# Side-chain swaps in a minibinder against a YecR family lipoprotein

The target was a YecR family lipoprotein from an uncultured Desulfovibrio species. Its site comprised a largely hydrophobic N-terminal helix, the loop after it, and a group of strands and loops. The binder had 93 residues and three helices.

Target sequence: MKKTKWLPVIASLVCLAGCAAKPVEKDWIAVGGSRSDATIRLGYTYNPKIEVPQLNHQQALELATQKCRAWGYDHAEEFGSVMENCGQMVYDPWIGPYCAQMNAVAEFQCIGAPATGRPVPVKK

Starting binder: SEEMRRIVKENVDRMMKELREMYEILKGEVLAVDEDDDEEFERVSSKAFDYLELLKEFFFADQALAKFYPELHERAERFIESIKSEMIDLLTN

Computed backbone of the complex, before any changes:
Amino acid sequence: MKKTKWLPVIASLVCLAGCAAKPVEKDWIAVGGSRSDATIRLGYTYNPKIEVPQLNHQQALELATQKCRAWGYDHAEEFGSVMENCGQMVYDPWIGPYCAQMNAVAEFQCIGAPATGRPVPVKK
Amino acid sequence: SEEMRRIVKENVDRMMKELREMYEILKGEVLAVDEDDDEEFERVSSKAFDYLELLKEFFFADQALAKFYPELHERAERFIESIKSEMIDLLTN
């Protein structure tokens, strides 16, 4: 058979596997919290079909600590693991329903005595 | 949920079956085409490219399975590799 005529199709076929989800930098943002429980919630969102979220744990700690210090605590520590839930279900003609927007949330515990009760400004 | 998992599995299994059937049709056309007939070769080649676009779309959708349906994702990945391997062999032999 004259196989060189099929080379463009073969090349396209070999390239098939190049469509994987891409690394995307995400920032933690404050999404909630409770002063009475001394907890801060940080979160981010991503689409698991196209994104592999890249997070900075130090950025999360700095942000949560900043929020805790505004309440008079010393710093924040992460409590438990990151919890995920689906924010938007969509239908895909190939696989059916899937989550197009994952919501990830981490909870932080404010630590340290608010002995004076005075808020301490938190530098960025 | 378990019901959601069943729906996803049924869709993926159906799509793989349809893609296999379409491949077998394409394979028959590739084997029958006279490569010296430029018009027929371009027609069959166009169908091969159209099939590859469908397979690419399935591969892209399949990526959404990895997190919550890893076994189904693995099955879809093996299926895609099987078709890829078979097509390479078809077009080179």
């Amino acid at each position: 058979m004259k196989k060189t005529k099929w080379l463009p199709v073969i090349a396209s076929l070999v390239c098939l596997a190049g469509c994987a989800a891409k690394p995307v930098e995400k920032d933690w943002i404050a999404v909630g919290g409770s002063r009475s429980d001394a907890t801060i919630r940080l979160g981010y969102t991503y689409n698991p079909k196209i994104e592999v979220p890249q997070l900075n744990h130090q950025q999360a700690l700095e942000l949560a600590t900043q929020k805790c210090r505004a309440w008079g605590y010393d710093h924040a520590e992460e409590f438990g693991s990151v919890m995920e839930n689906c924010g938007q279900m969509v239908y895909d003609p190939w696989i059916g329903p899937y989550c197009a927007q994952m919501n990830a949330v981490a909870e932080f515990q404010c630590i340290g005595a608010p002995a004076t009760g005075r808020p301490v400004p938190v530098k960025k | 949920s378990e019901e959601m998992r069943r729906i996803v599995k049924e869709n993926v299994d159906r799509m793989m079956k349809e893609l296999r059937e379409m491949y077998e049709i394409l394979k028959g056309e590739v084997l029958a085409v006279d490569e010296d007939d430029d018009e027929e070769f371009e027609r069959v080649s166009s169908k091969a490219f159209d099939y590859l676009e469908l397979l690419k779309e399935f591969f892209f959708a399949d990526q959404a399975l990895a997190k919550f349906y890893p076994e189904l994702h693995e099955r879809a990945e093996r299926f895609i590799e099987s078709i890829k391997s078979e097509m390479i062999d078809l077009l080179t032999n």

Every structure and effect on binding described here came from computation, not experiment. Each mutant was built from and compared with the reference, meaning the best design so far.

## Around the target's tryptophans and helix

The first mutant combined F41→L, E57→L and L65→Y. Binder F41 had touched target K5 and W6, E57 had hydrogen-bonded to target W94, and L65 had met target I95. With these swaps, predicted engagement was preserved, and the reference stayed. L57 lost the hydrogen bond, but binder R14 and E18 formed their own to target W94, perhaps compensating.

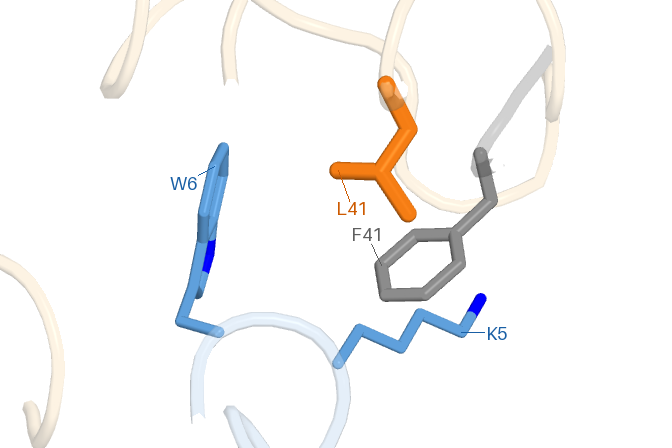
F41→L beside target K5 and W6, with the old side chain gray, the new one orange and target residues blue. The close-ups each come from a single predicted structure, whose polar contacts are dashed; the description keeps to bonds found in a majority of the models.

M15→N and L52→V altered residues lying against target W94 and against target S12 and L13, respectively. This variant was predicted to bind far better and became the reference. Both positions kept their partners, while N15 added a hydrogen bond to the target's W94 backbone and binder K56 gained one to target S12. These bonds may explain the gain, though neither swap was tested alone.

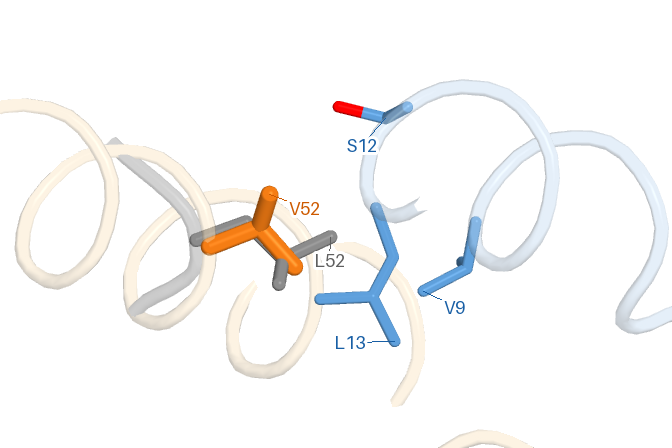
L52→V beside target V9, S12 and L13.

Next came V8→I and A48→E, where valine had touched target P97 and alanine target V9. Compared with the reference, the pair produced looser predicted binding and was dropped. The binder sat differently, with I8 against target I29 and V31 and E48 lacking a stable partner. A carboxylate may have been unwelcome against the hydrophobic helix.

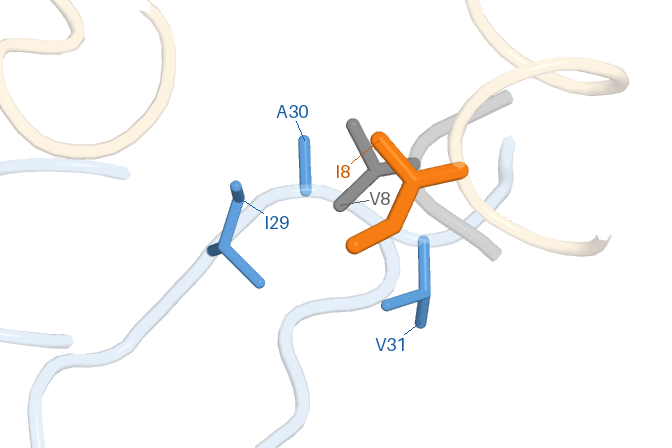
V8→I near target I29, A30 and V31, with the old binder overlaid on the new pose.

## Along binder helix 2 and its preceding loop

Q63→W and K67→V replaced a glutamine touching target A20 and a lysine salt-bridged to target E84. Modelled engagement was impaired, so neither was kept. W63 spread over target A20, A21 and K49, and V67 met target Y46, but this packing apparently did not repay the lost charge pair.

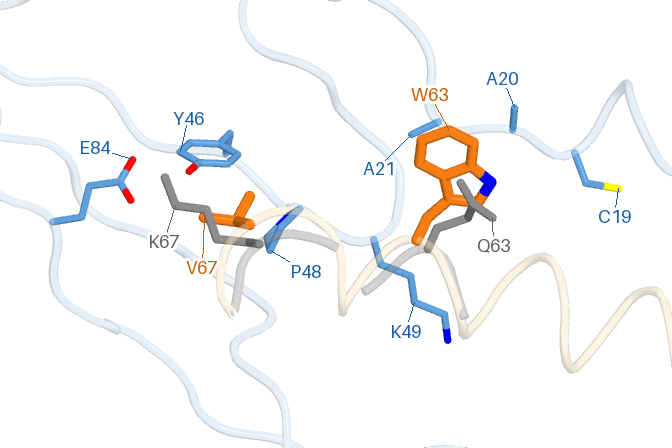
Q63→W and K67→V among target A20, A21, Y46, K49 and E84.

E35→L was paired with F59→L. Binder E35 had hydrogen-bonded to target K5 and W6, while F59 had covered target L16, C19 and A20. The variant was predicted to bind about as well and was not adopted. L35 kept the bond to target K5, which used the binder's backbone, and L59 retained only target L16. A new salt bridge from binder D36 to target K2 may have offset the losses.

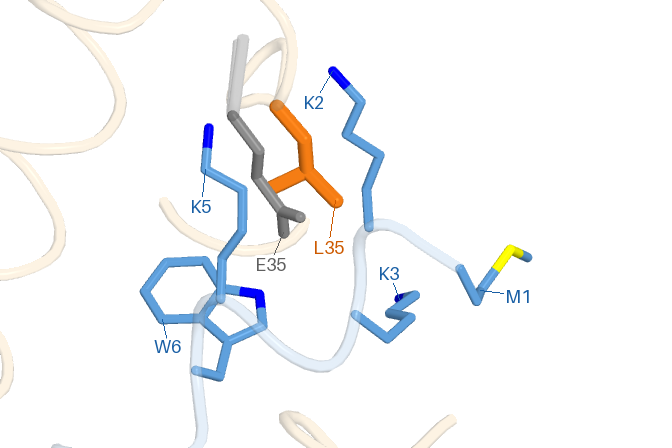
E35→L beside target K2, K5 and W6.

S45→Q and I80→L changed residues that had only grazed the target, the first at W6 and V9, the second at L16. They produced equivalent computed binding, leaving the reference in place. Q45 hydrogen-bonded to the target's K5 backbone, while L80 made no lasting contact. An added hydrogen bond may merely repay the cost of displacing water.

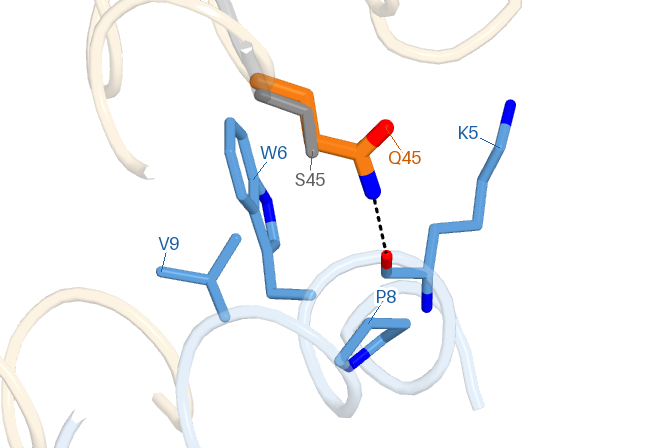
S45→Q beside target K5, W6 and V9.

F49→L and K67→R replaced a ring resting on target P8, V9 and S12 and the lysine paired with target E84. Predicted engagement was preserved, and the reference stood. L49 reached only target V9, while R67 maintained the salt bridge, suggesting that either positive side chain could serve.

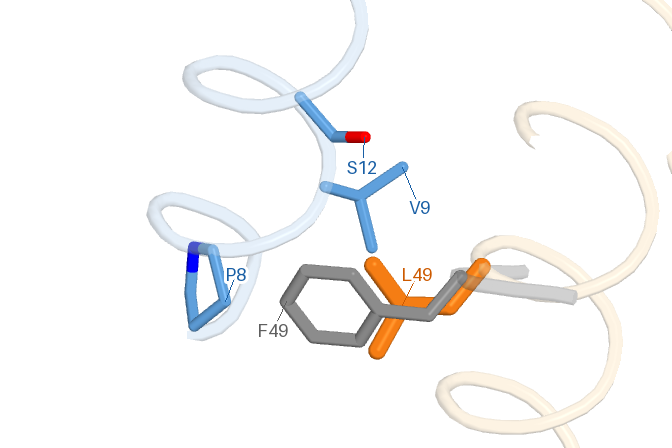
F49→L beside target P8, V9 and S12.

## Facing the target's loops

The next mutant carried L54→Y, F58→L and F60→W. The first two positions had touched target W94, and F60 had touched target C19, K49 and I50. This variant bound far worse in the prediction and was discarded. Y54 and L58 still met target W94, and W60 added target A20, A21 and a hydrogen bond to the C19 backbone. However, binder K56 lost target L16 and C19, so the larger rings may have disturbed nearby packing.

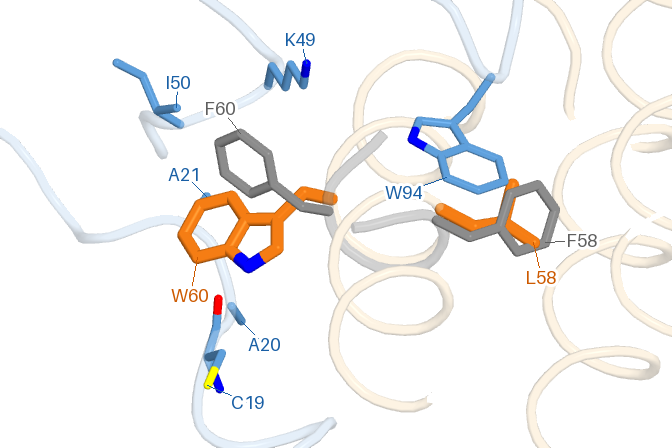
F60→W and F58→L among target C19, A20, K49, I50 and W94.

E35→L returned alongside F60→D, altering the glutamate bonded to target K5 and W6 and the ring against target C19, K49 and I50. The pair gave equivalent predicted binding and was not retained. L35 lost the hydrogen bond to target W6, while D60 formed a salt bridge with target K49, plausibly a fair trade for the ring's packing.

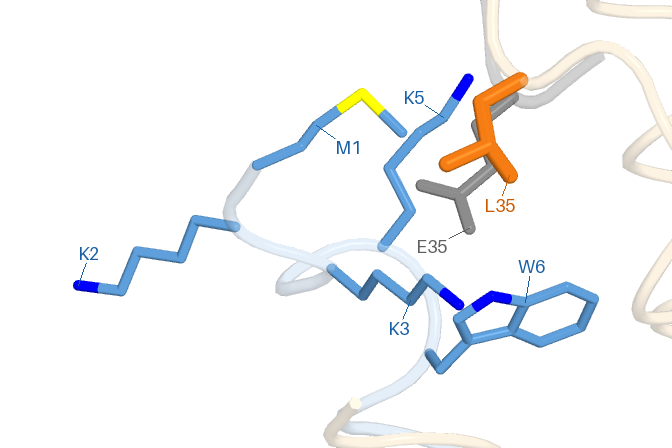
E35→L near target K3, K5 and W6.

F60→D was then combined with D62→I and Q63→M. F60 had the same partners as before, D62 had brushed target I95, and Q63 had touched target A20. Predicted engagement was enhanced, and all three entered the reference. D60 held target K49 through a salt bridge and a backbone hydrogen bond, M63 lay against target G18 and K49, and I62 remained peripheral. Since F60→D had brought no gain in the previous pairing, its new companions probably mattered.

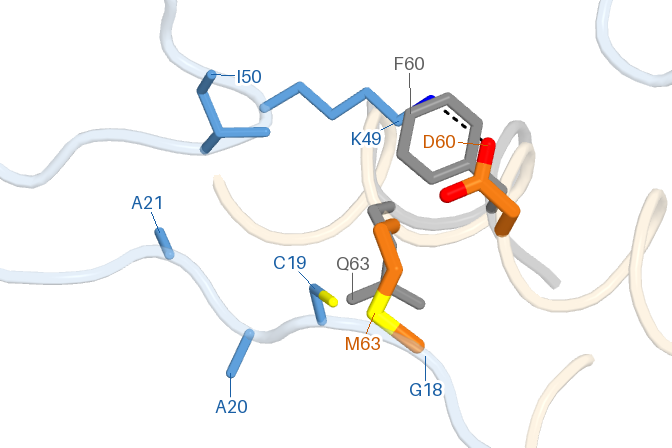
Q63→M and F60→D among target G18, C19, A20, K49 and I50.

## Binder helices 2 and 3 across the site

F41→M, M63→S and K84→M came together. F41 had touched target K5 and W6, M63 target G18 and K49, and K84 target L13. The variant was predicted to bind worse and was set aside. M41 kept its partners, M84 added target L16, and S63 exchanged its packing for a hydrogen bond to the target's K49 backbone. That lost packing, or binder F49 leaving target P8 and V9, may have been responsible.

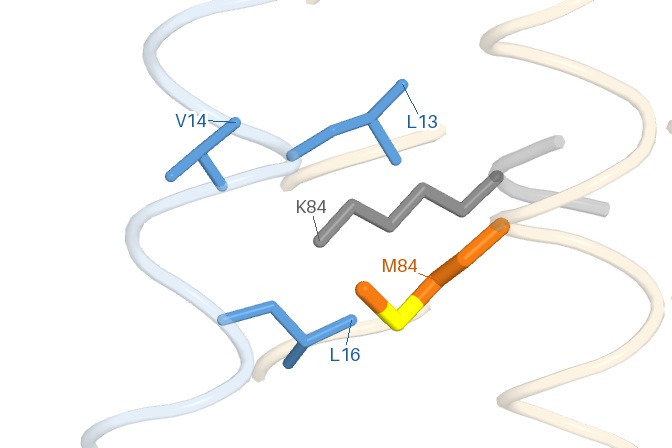
K84→M beside target L13, V14 and L16.

A64→I, K84→Q and I88→M replaced an alanine against target K49 and Y98 and two residues on target L13. They produced looser modelled binding and were not kept. I64 met target P48, I95 and Y98, Q84 bonded to the target's L13 backbone, and M88 added target I10. Yet binder F49 and F68 lost contacts, hinting that extra bulk had shifted helix 2.

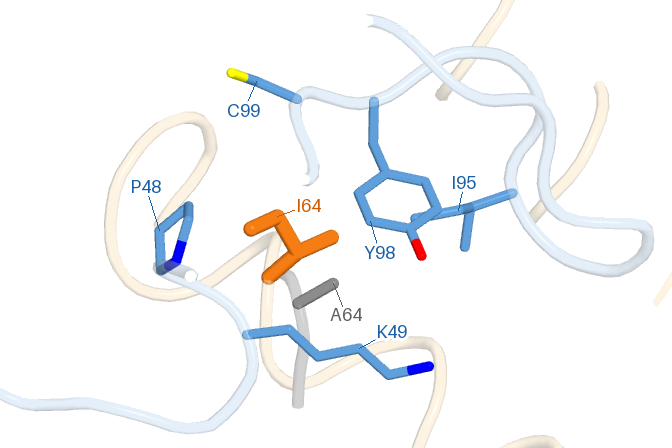
A64→I among target P48, K49, I95 and Y98.

F58→L and F59→L trimmed two rings, one against target W94 and the other against target L16, A17 and G18. Computed engagement was enhanced, making this the reference. The leucines kept those partners, while binder E57 hydrogen-bonded to target W94 and binder K84 to the target's L16 backbone. Smaller side chains may have let the surfaces settle together. Each swap had appeared earlier in a mutant that brought no gain, so context probably mattered.

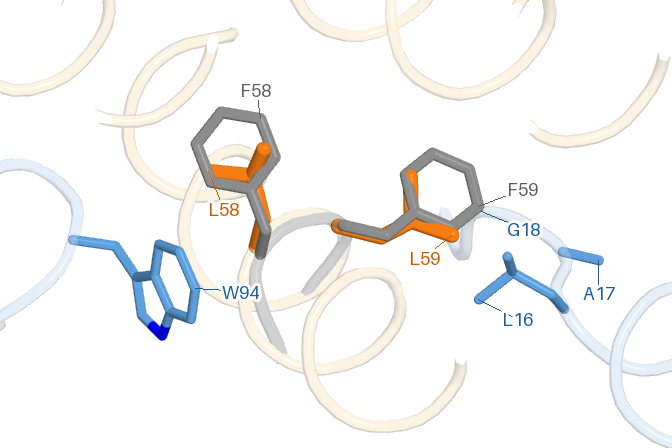
F59→L and F58→L beside target L16, A17, G18 and W94.

## From target W94 to the N-terminal end

E35→Y, A61→D and I62→S followed. E35 had bonded to target K5 and W6, A61 had rested on target W94, and I62 had skimmed target I95. The variant was predicted to bind far worse and was dropped. Y35 kept both bonds. D61 paired with target K49, but binder D60 lost that salt bridge, and D61 sat close to target D92. Repulsion and competition for the lysine were plausible causes.

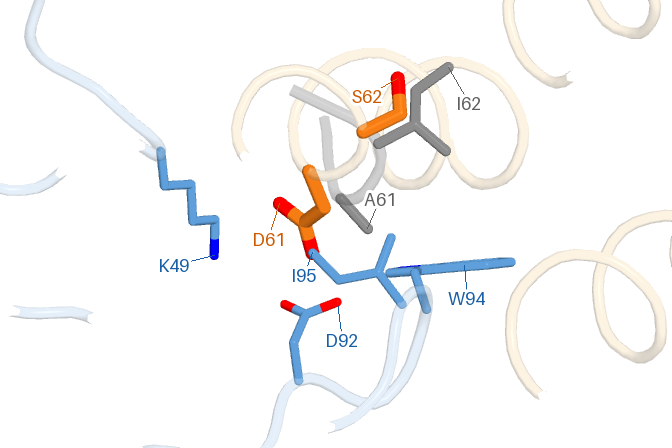
A61→D and I62→S among target K49, D92, W94 and I95.

K56→Y, A61→P and K84→L replaced residues contacting target L16, target W94, and target L13 and L16, respectively. They produced far looser predicted binding, and the reference stayed. No reliable bound arrangement emerged, so contacts could not explain the result. Proline lacks the backbone NH that a helix needs and may have distorted helix 2.

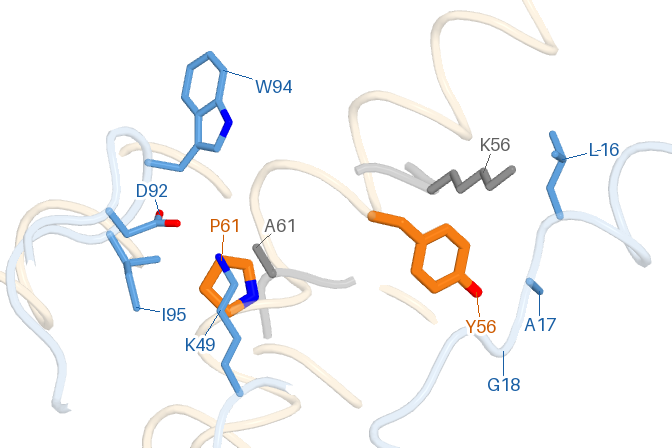
A61→P and K56→Y with target L16, K49, D92 and W94.

V30→W and T92→W enlarged a valine touching target W6 and a threonine whose backbone bonded to target K3. Predicted engagement was preserved, and neither was adopted. W30 stayed on target W6, while W92 traded the bond for packing against target L7 and I10, apparently an even exchange.

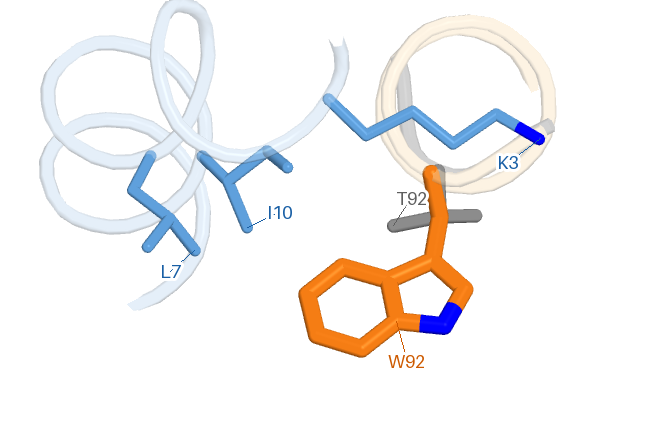
T92→W beside target K3, L7 and I10.

## The whole interface

The best design carried M15→N, L52→V, F58→L, F59→L, F60→D, D62→I and Q63→M. It was predicted to bind far better than the start, with a confidently modelled interface.

Final binder: SEEMRRIVKENVDRNMKELREMYEILKGEVLAVDEDDDEEFERVSSKAFDYVELLKELLDAIMALAKFYPELHERAERFIESIKSEMIDLLTN

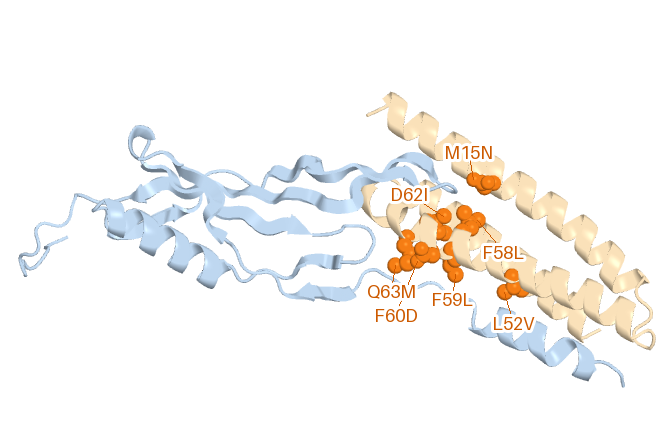
The final complex, with the target pale blue, the binder pale orange and side chains differing from the start as orange spheres.

The predictions favored a hydrophobic face along the target's helix, supplied by binder F41, A48, V52, I88 and L91, with L59 continuing onto the following loop. Around target W94, they favored modest nonpolar side chains at binder positions 58 and 61, together with hydrogen bonds from N15 and E57. Target K49 was well served by binder D60 beside M63, and target E84 by lysine or arginine at binder position 67.

The predictions disfavored mutants with acid at binder position 48 or 61, proline at 61, extra bulk at 54, 60 or 64, serine or tryptophan at 63, or no charge at 67. Because swaps came in groups, these single-position lessons remain inferences. Overall, the predictions favored a close fit and matched polar partners over larger side chains.